A nanobody series against Protein Syd

The surface covered by this nanobody on Protein Syd, from Idiomarina loihiensis, was built largely from helices and loops, with a few strand residues alongside. It mixed acidic side chains and a couple of arginines with leucines, aromatics and a methionine. All structures and binding outcomes described here were computed, and none was measured.

Target sequence: MKTLEESIDALMTRYKENVPVRYTEYVEEWNSPIYGTVIDENTVEWTPCRQPEALNFDDLESALEMSFHQSIKTLFGRWYAGDLALDYQGHTISLLQTQSAEDGERLLENITGHILMKRRLKQPETVFIGLGSEDDGLLVTIDNQSGAVGLEWVGKEQHDVLSDSLAAWLDNCQPQVETDKNS

Starting nanobody sequence: EVQLVESGGGLVQAGGSLRLFCAASGFKVSNNYMAWLRQAPGKRREWVALIFQTGRTDYADSVKDRFTISRDNAKNTVSLQMNSLKPEDTAIYFCAAKTIYHWHKEEYDYWGQGTQVTVSS

Predicted structure:
């Protein structure tokens, strides 16, 4: 039985094997530990690296008076990486990652905003982990109470449950085959 | 379709004040980062003020304590109160928006066309 950590690591390995050169936005001021060869003023090659200290959710949990599902904390606390372009059963998904400790702090602020929106709307609390490619408003989220991975539109509840757990969902994600920059 | 439309620009004497407005349609200002940026002649576009989805604000050092960004959720607008204006504040001012789910990207998702502010000496 794979742990979540093992599923994340296996996905990173599959990703590197199937996408041997990976590109992301270059912003010199970010000085991200994943940055490799700068291709041009806007593009850099990247390689995932382990977080030396996992992103810490304790202050946020205290401020929001909640506990985050462990799968959320493990996902965002294990690697620095660019976004992963994945296929899940024909769905095109961008799995979100953080690129540095500073990027992780911005993520926590944005999670705060999302949780506060869910509370205002009196919806079950979810945390976003990815973006669907169909529309800017389509999210892949984890239900904070159950750990279920699902699809939701911004401002709505999960409408399609993809998996009961993050580990199982990741084990069934495949890196997108590189055909060109937009497919 | 998302649109951002700026207004309130014009000519003002140094030391004066102006208030800019940005009307949004196609999304809610309360669900996004909303920002003001400006571009002076011959210069690169620079960030001026930001209001986070949570309501927290942040400012460029050059405008801190003189400019105030605010948001009206009922009217779906963002405004920039500009006080103690200087000739150096002369620029085209742009309203911009970014979804909170793009936190790790520098680029804003949506832009207005801009409004001219000219501060005479």
């Amino acid at each position: 039985m794979k742990t979540l950590e093992e599923s994340i690591d296996a996905l990173m390995t599959r990703y590197k094997e199937n996408v041997p050169v990976r590109y992301t936005e270059y912003v010199e001021e970010w000085n991200s530990p994943i940055y490799g060869t700068v291709i041009d003023e806007n593009t850099v090659e990247w390689t995932p690296c382990r977080q030396p200290e996992a992103l810490n959710f304790d202050d946020l949990e205290s401020a929001l008076e909640m506990s985050f599902h462990q799968s959320i904390k493990t996902l965002f606390g294990r690697w620095y990486a660019g976004d992963l372009a994945l296929d899940y059963q024909g769905h095109t998904i961008s799995l979100l990652q953080t690129q540095s400790a500073e990027d992780g702090e911005r993520l926590l602020e944005n999670i705060t905003g999302h949780i506060l929106m869910k509370r205002r709307l009196k919806q079950p609390e979810t945390v976003f982990i990815g973006l669907g490619s169909e529309d800017d408003g389509l999210l892949v989220t984890i239900d904070n109470q159950s750990g279920a991975v699902g699809l939701e539109w911004v401002g709505k509840e999960q409408h399609d449950v993809l998996s009961d757990s993050l580990a199982a969902w990741l084990d069934n994600c495949q890196p997108q085959v590189e055909t060109d920059k937009n497919s | 379709e998302v649109q951002l439309v700026e207004s309130g620009g014009g000519l003002v004497q140094a030391g004066g004040s102006l208030r800019l407005f940005c009307a949004a349609s196609g999304f809610k200002v309360s669900n996004n980062y909303m920002a003001w940026l400006r571009q002076a002649p011959g210069k690169r576009r620079e960030w001026v003020a930001l209001i986070f989805q949570t309501g927290r604000t942040d400012y460029a050092d050059s405008v801190k304590d003189r400019f105030t960004i605010s948001r009206d959720n009922a009217k779906n607008t963002v405004s920039l109160q500009m006080n103690s204006l200087k000739p150096e504040d002369t620029a085209i001012y742009f309203c911009a928006a970014k979804t909170i789910y793009h936190w790790h990207k520098e680029e804003y998702d949506y832009w207005g066309q801009g409004t001219q502010v000219t501060v005479s000496s």

Residues are numbered sequentially along each chain, not by an antibody scheme.

Round 1 made p.Lys28Val + p.His104Ser, in the binder's CDR1 and CDR3 loops, and with this pair in place the binder was predicted to hold Syd more loosely than the start did. Neither molecule could be placed reliably on the target, so there were no contacts to explain the drop. The start remained the running best.

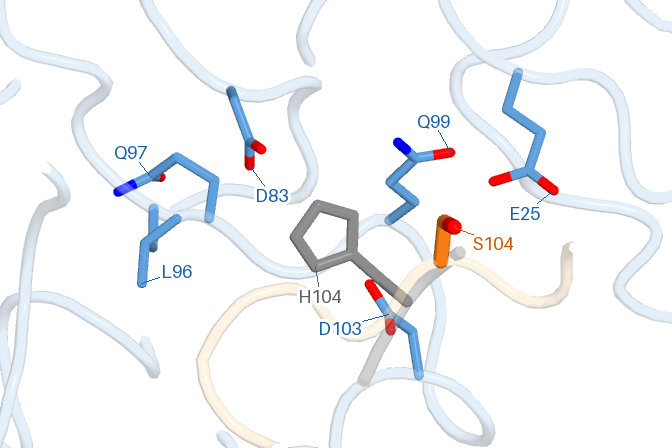
The p.His104Ser site, with the old side chain in gray, the new one in orange and target residues including Asp83, Gln99 and Asp103 in blue. Here and below, any dashes link polar atoms that lie close in one sampled model; only those that persist from model to model count as bonds in the text.

In the p.Lys28Ala + p.Ile100Glu variant of round 2, predicted recognition of the target was poorer than in the running best. The pair removed a positive charge from CDR1 and put an acid in place of a hydrophobic CDR3 residue. The binding geometry was still uncertain, neither mutation could be blamed individually, and both were dropped.

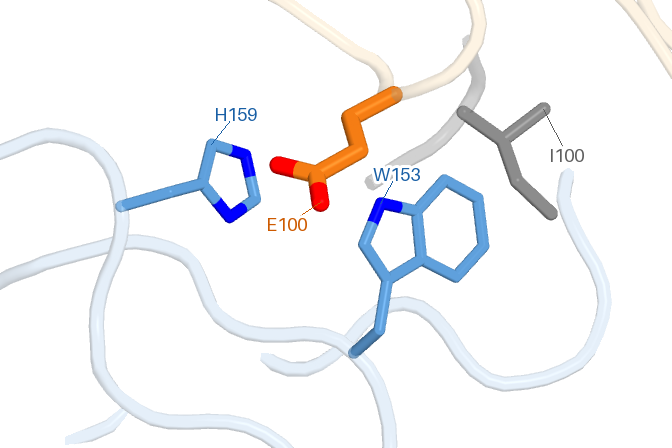
The p.Ile100Glu site with target Trp153 and His159, the old binder laid onto the new pose.

Round 3 tested p.Thr54His + p.Tyr101Trp, and computed affinity went down. Both mutations enlarged a side chain, one in CDR2 and one in CDR3, but without a trustworthy complex the cause stayed open. The start was kept.

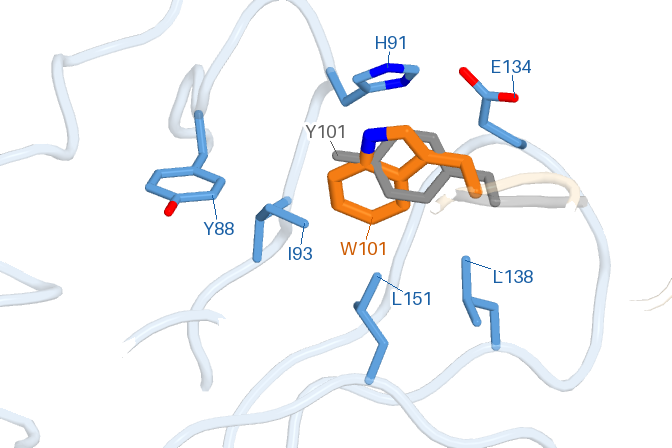
The p.Tyr101Trp site with target Tyr88, His91 and Ile93, the old binder laid onto the new pose.

When p.Lys28Thr + p.Glu106Lys was introduced in round 4, the predicted verdict was improvement, and the pair became the running best. The model now gave an interface that could be read. Binder Thr28 in CDR1 made no lasting contact, while Lys106 in CDR3 lay against target Glu25 and Val27. Replacing an acid with a base beside a target glutamate plausibly helped, although the two mutations were never separated.

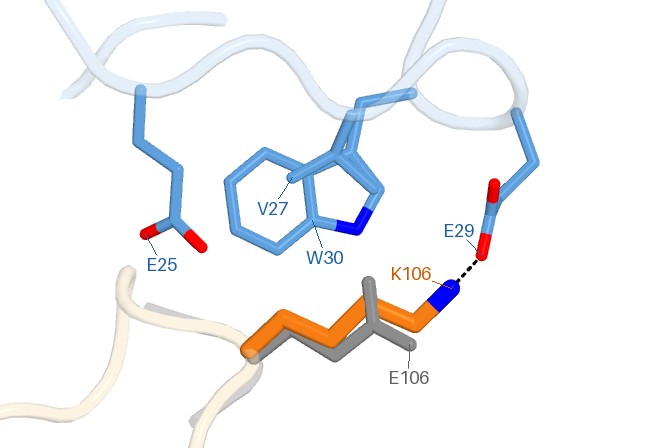
The p.Glu106Lys site with target Glu25, Val27, Glu29 and Trp30.

Once p.Gln53Tyr was made in CDR2 in round 5, the binder was predicted to bind about as before. Gln53 had rested on target Gly113 and hydrogen-bonded to its backbone. Tyrosine still touched Gly113, reached target Met117, and hydrogen-bonded to the Met117 backbone and to Arg120. Among other shifts, however, binder Arg56 lost its salt bridge to target Glu109 and binder Tyr101 stopped packing against target His114. Gains and losses may have cancelled, and glutamine stayed.

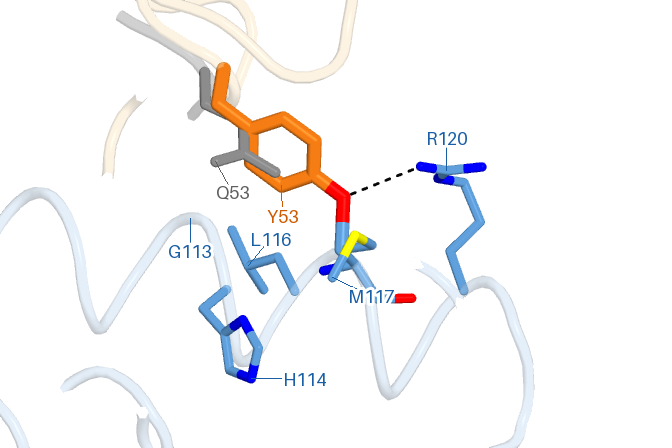
The p.Gln53Tyr site with target Gly113, Met117 and Arg120.

In round 6, the p.Gln53Ala variant showed better modelled recognition than the running best and replaced it. Alanine gave up the backbone hydrogen bond and only grazed target Gly113, while binder Asn31 gained contact with target Met117. Perhaps a small side chain let the neighbouring loop settle against the helix. Together with the tyrosine result, this suggested that extra contacts from position 53 itself brought little net benefit.

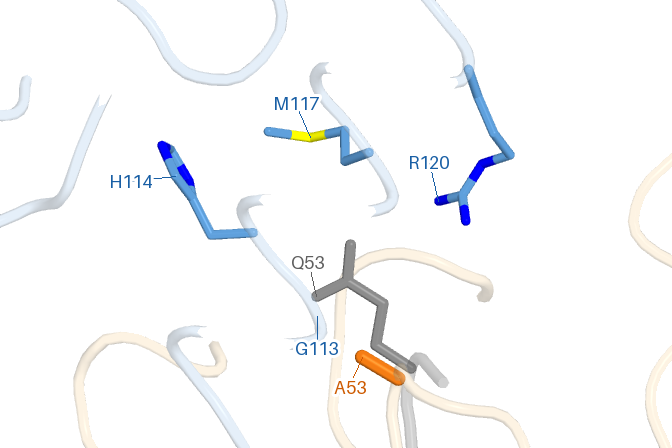
The p.Gln53Ala site with target Gly113, His114 and Met117.

Round 7 put p.His104Tyr into CDR3, and predicted affinity fell. Both histidine and tyrosine touched target Asp83 and hydrogen-bonded to it, so the local contacts did not explain the difference. Nearby, binder His102 gained contact with target Leu131, but hydrogen bonds were lost between binder Trp103 and target Asp103 and between the binder's Lys106 backbone and target Glu25. The larger ring may have disturbed the loop, and it was not kept.

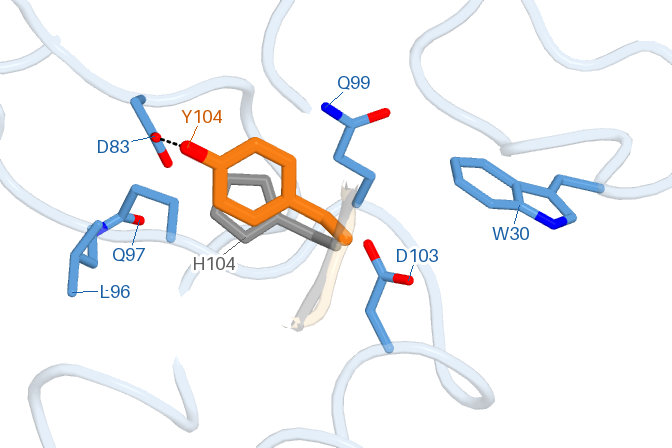
The p.His104Tyr site with target Trp30, Asp83 and Asp103.

With p.His104Arg in round 8, the computed verdict was stronger binding. Where histidine had engaged only Asp83, arginine formed salt bridges with both target Asp83 and Asp103, hydrogen-bonded to the backbone of target Gln97, and packed against target Trp30, Gln99 and Asp103. A long side chain ending in a positive guanidinium group seemed well matched to this acidic pocket, even though binder Trp103 lost contact with target Leu96 and Phe128. Arg104 was carried forward.

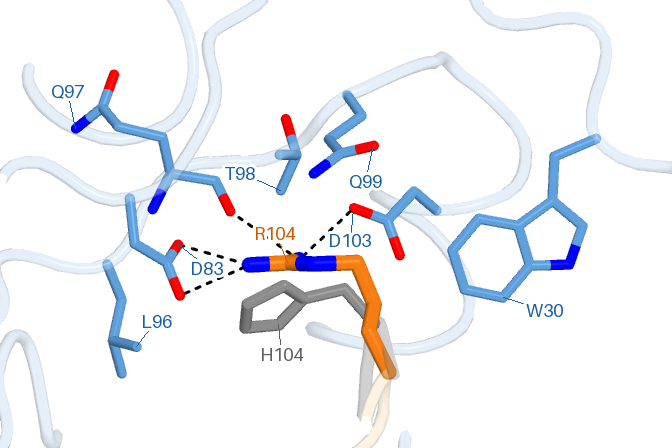
The p.His104Arg site with target Trp30, Asp83, Gln97, Gln99 and Asp103.

After p.Lys106Arg in round 9, the binder was expected to hold the target much as before. In the running best, this CDR3 lysine lay against target Glu25 and hydrogen-bonded to target Asn42 and the Tyr26 backbone. Arginine retained only the Asn42 bond, while binder Trp103 regained target Leu96. Positive charge may have mattered more here than the exact contacts. Lysine was retained.

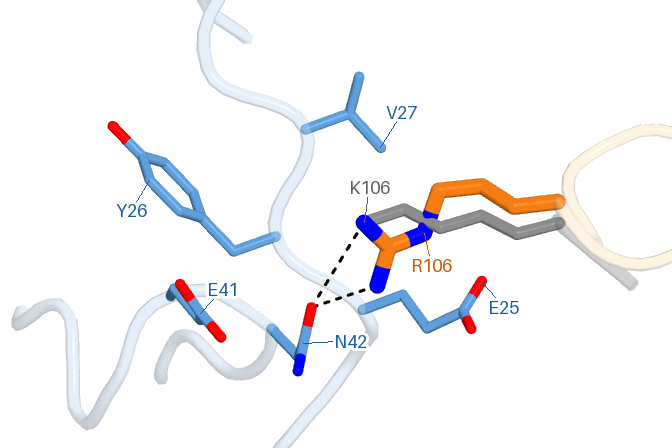
The p.Lys106Arg site with target Glu25, Tyr26 and Asn42.

In the p.Asn31Glu variant of round 10, predicted recognition was about equal to that of the running best. Asn31 in CDR1 had touched target Met117 and hydrogen-bonded to target Arg120. Glutamate made a salt bridge with Arg120 and packed against it, Leu116 and Met117. Elsewhere, hydrogen bonds disappeared between binder Thr54 and target Glu109 and between the binder's Ile100 backbone and target Asn110. Accommodating the longer side chain may have cost what the charge pair gained, and asparagine stayed.

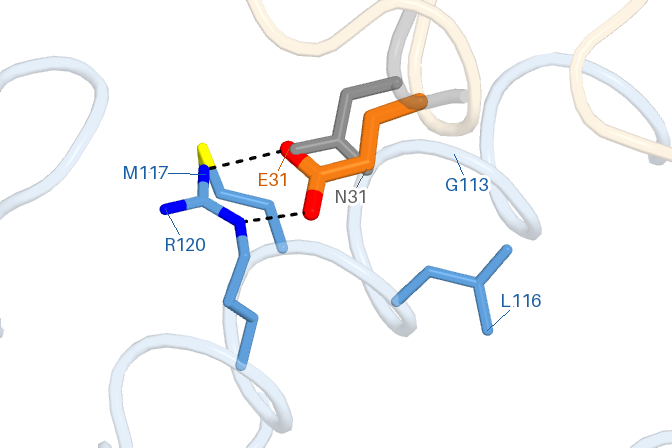
The p.Asn31Glu site with target Leu116, Met117 and Arg120, the old binder laid onto the new pose.

Round 11 tried p.Asn31Gly, and modelled affinity dropped. With no side chain, position 31 let go of both Met117 and Arg120, and the adjacent binder Ser30 also lost its hydrogen bond to that arginine. New packing elsewhere apparently did not compensate, and glycine may also have loosened the loop. The running best was unchanged.

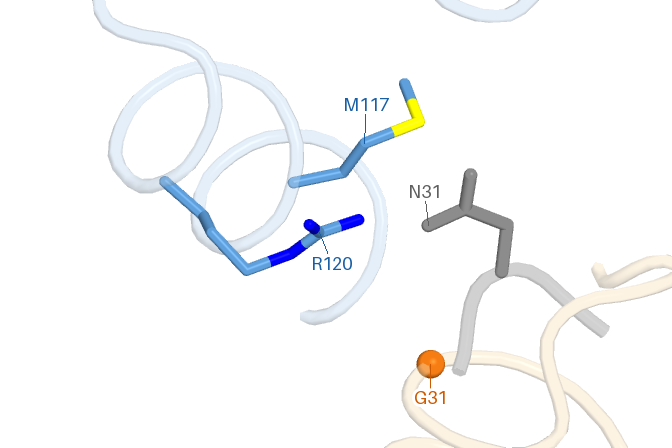
The p.Asn31Gly site with target Met117 and Arg120.

When p.Asn31Asp was introduced in round 12, the prediction was for improved binding, and the variant became the running best. Aspartate kept the contact with target Met117 and turned the hydrogen bond with target Arg120 into a salt bridge, losing only the bond from binder Ser30 to Arg120. Being nearly the same size as asparagine, it probably supplied the charge without the rearrangement seen with glutamate.

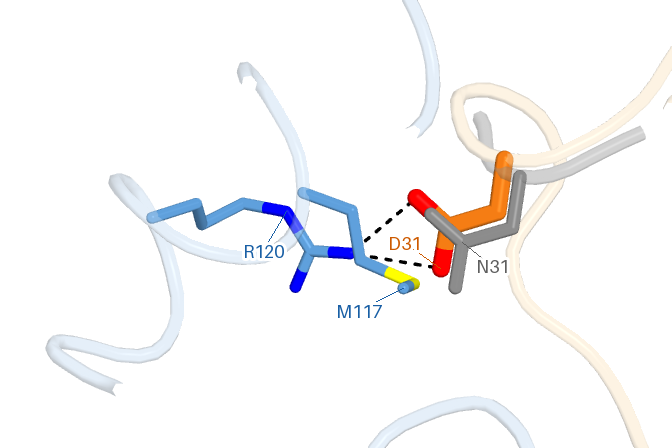
The p.Asn31Asp site with target Met117 and Arg120.

Once p.Asp31Val was made in round 13, the binder was predicted to bind more loosely. Valine still leaned on target Met117 but could not pair with Arg120. The Ser30 hydrogen bond returned, while other changes included binder Ile100 losing contact with target His114. Hydrophobic contact alone appeared to be no substitute for the salt bridge, and aspartate was kept.

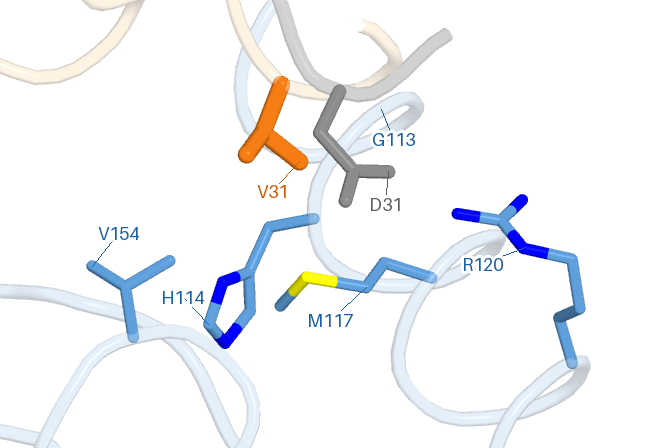
The p.Asp31Val site with target His114, Met117 and Arg120.

In round 14, the p.Phe52Gln variant roughly matched the running best in computed recognition. Both side chains at this CDR2 position rested against target Glu109, which suggested that the aromatic ring was not essential. Binder Tyr33 lost its hydrogen bond to target Asn110, binder Lys106 traded target Glu25 for Val27, and binder Trp103 picked up target Leu96. Phenylalanine stayed.

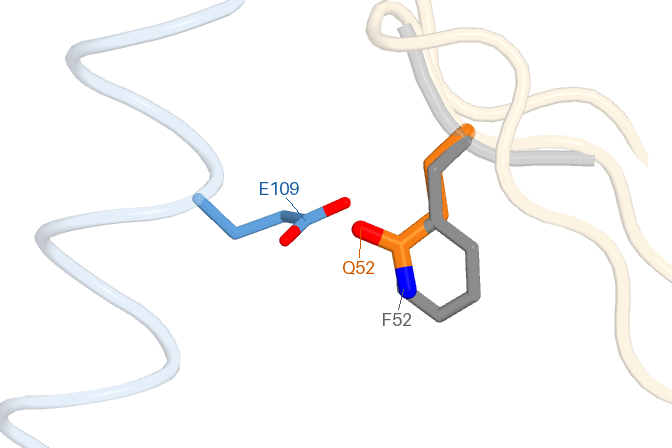
The p.Phe52Gln site with target Glu109.

The best design overall was the round 12 variant, carrying p.Lys28Thr + p.Asn31Asp + p.Gln53Ala + p.His104Arg + p.Glu106Lys. It ranked far above the start in predicted binding, and its interface was modelled with confidence.

Final nanobody sequence: EVQLVESGGGLVQAGGSLRLFCAASGFTVSDNYMAWLRQAPGKRREWVALIFATGRTDYADSVKDRFTISRDNAKNTVSLQMNSLKPEDTAIYFCAAKTIYHWRKKEYDYWGQGTQVTVSS

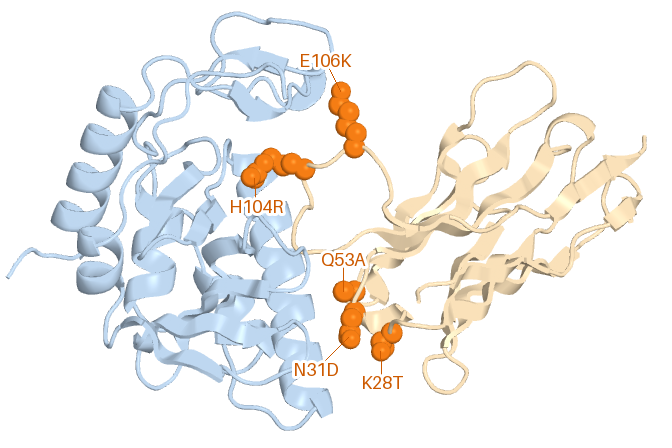
The whole final complex, with the target in pale blue, the binder in pale orange and the side chains that differ from the start as orange spheres.

The predictions favored a binder with matched charges around a largely aromatic CDR3 core. In that core, binder Ile100 lay on target Asn110 and His114, binder Tyr101 on target His114, Phe128, Leu139 and Val154, binder His102 on target Leu131, and binder Trp103 on target Asp103, Arg106 and Leu107. From the other loops, binder Tyr33 bonded to target Asn110, and binder Thr54 and Arg56 held target Glu109. None of these binder residues was mutated alone, so their importance was inferred from contacts.

Around that core, the predictions favored arginine at binder position 104 between target Asp83 and Asp103, a short acid at 31 facing target Arg120, and a small side chain at 53 over target Gly113. Lysine and arginine served about equally at 106, as did phenylalanine and glutamine at 52. The predictions argued against tyrosine at 104 and glycine or valine at 31, and gave no reward for tyrosine at 53 or glutamate at 31, whose new contacts came with the loss of existing ones.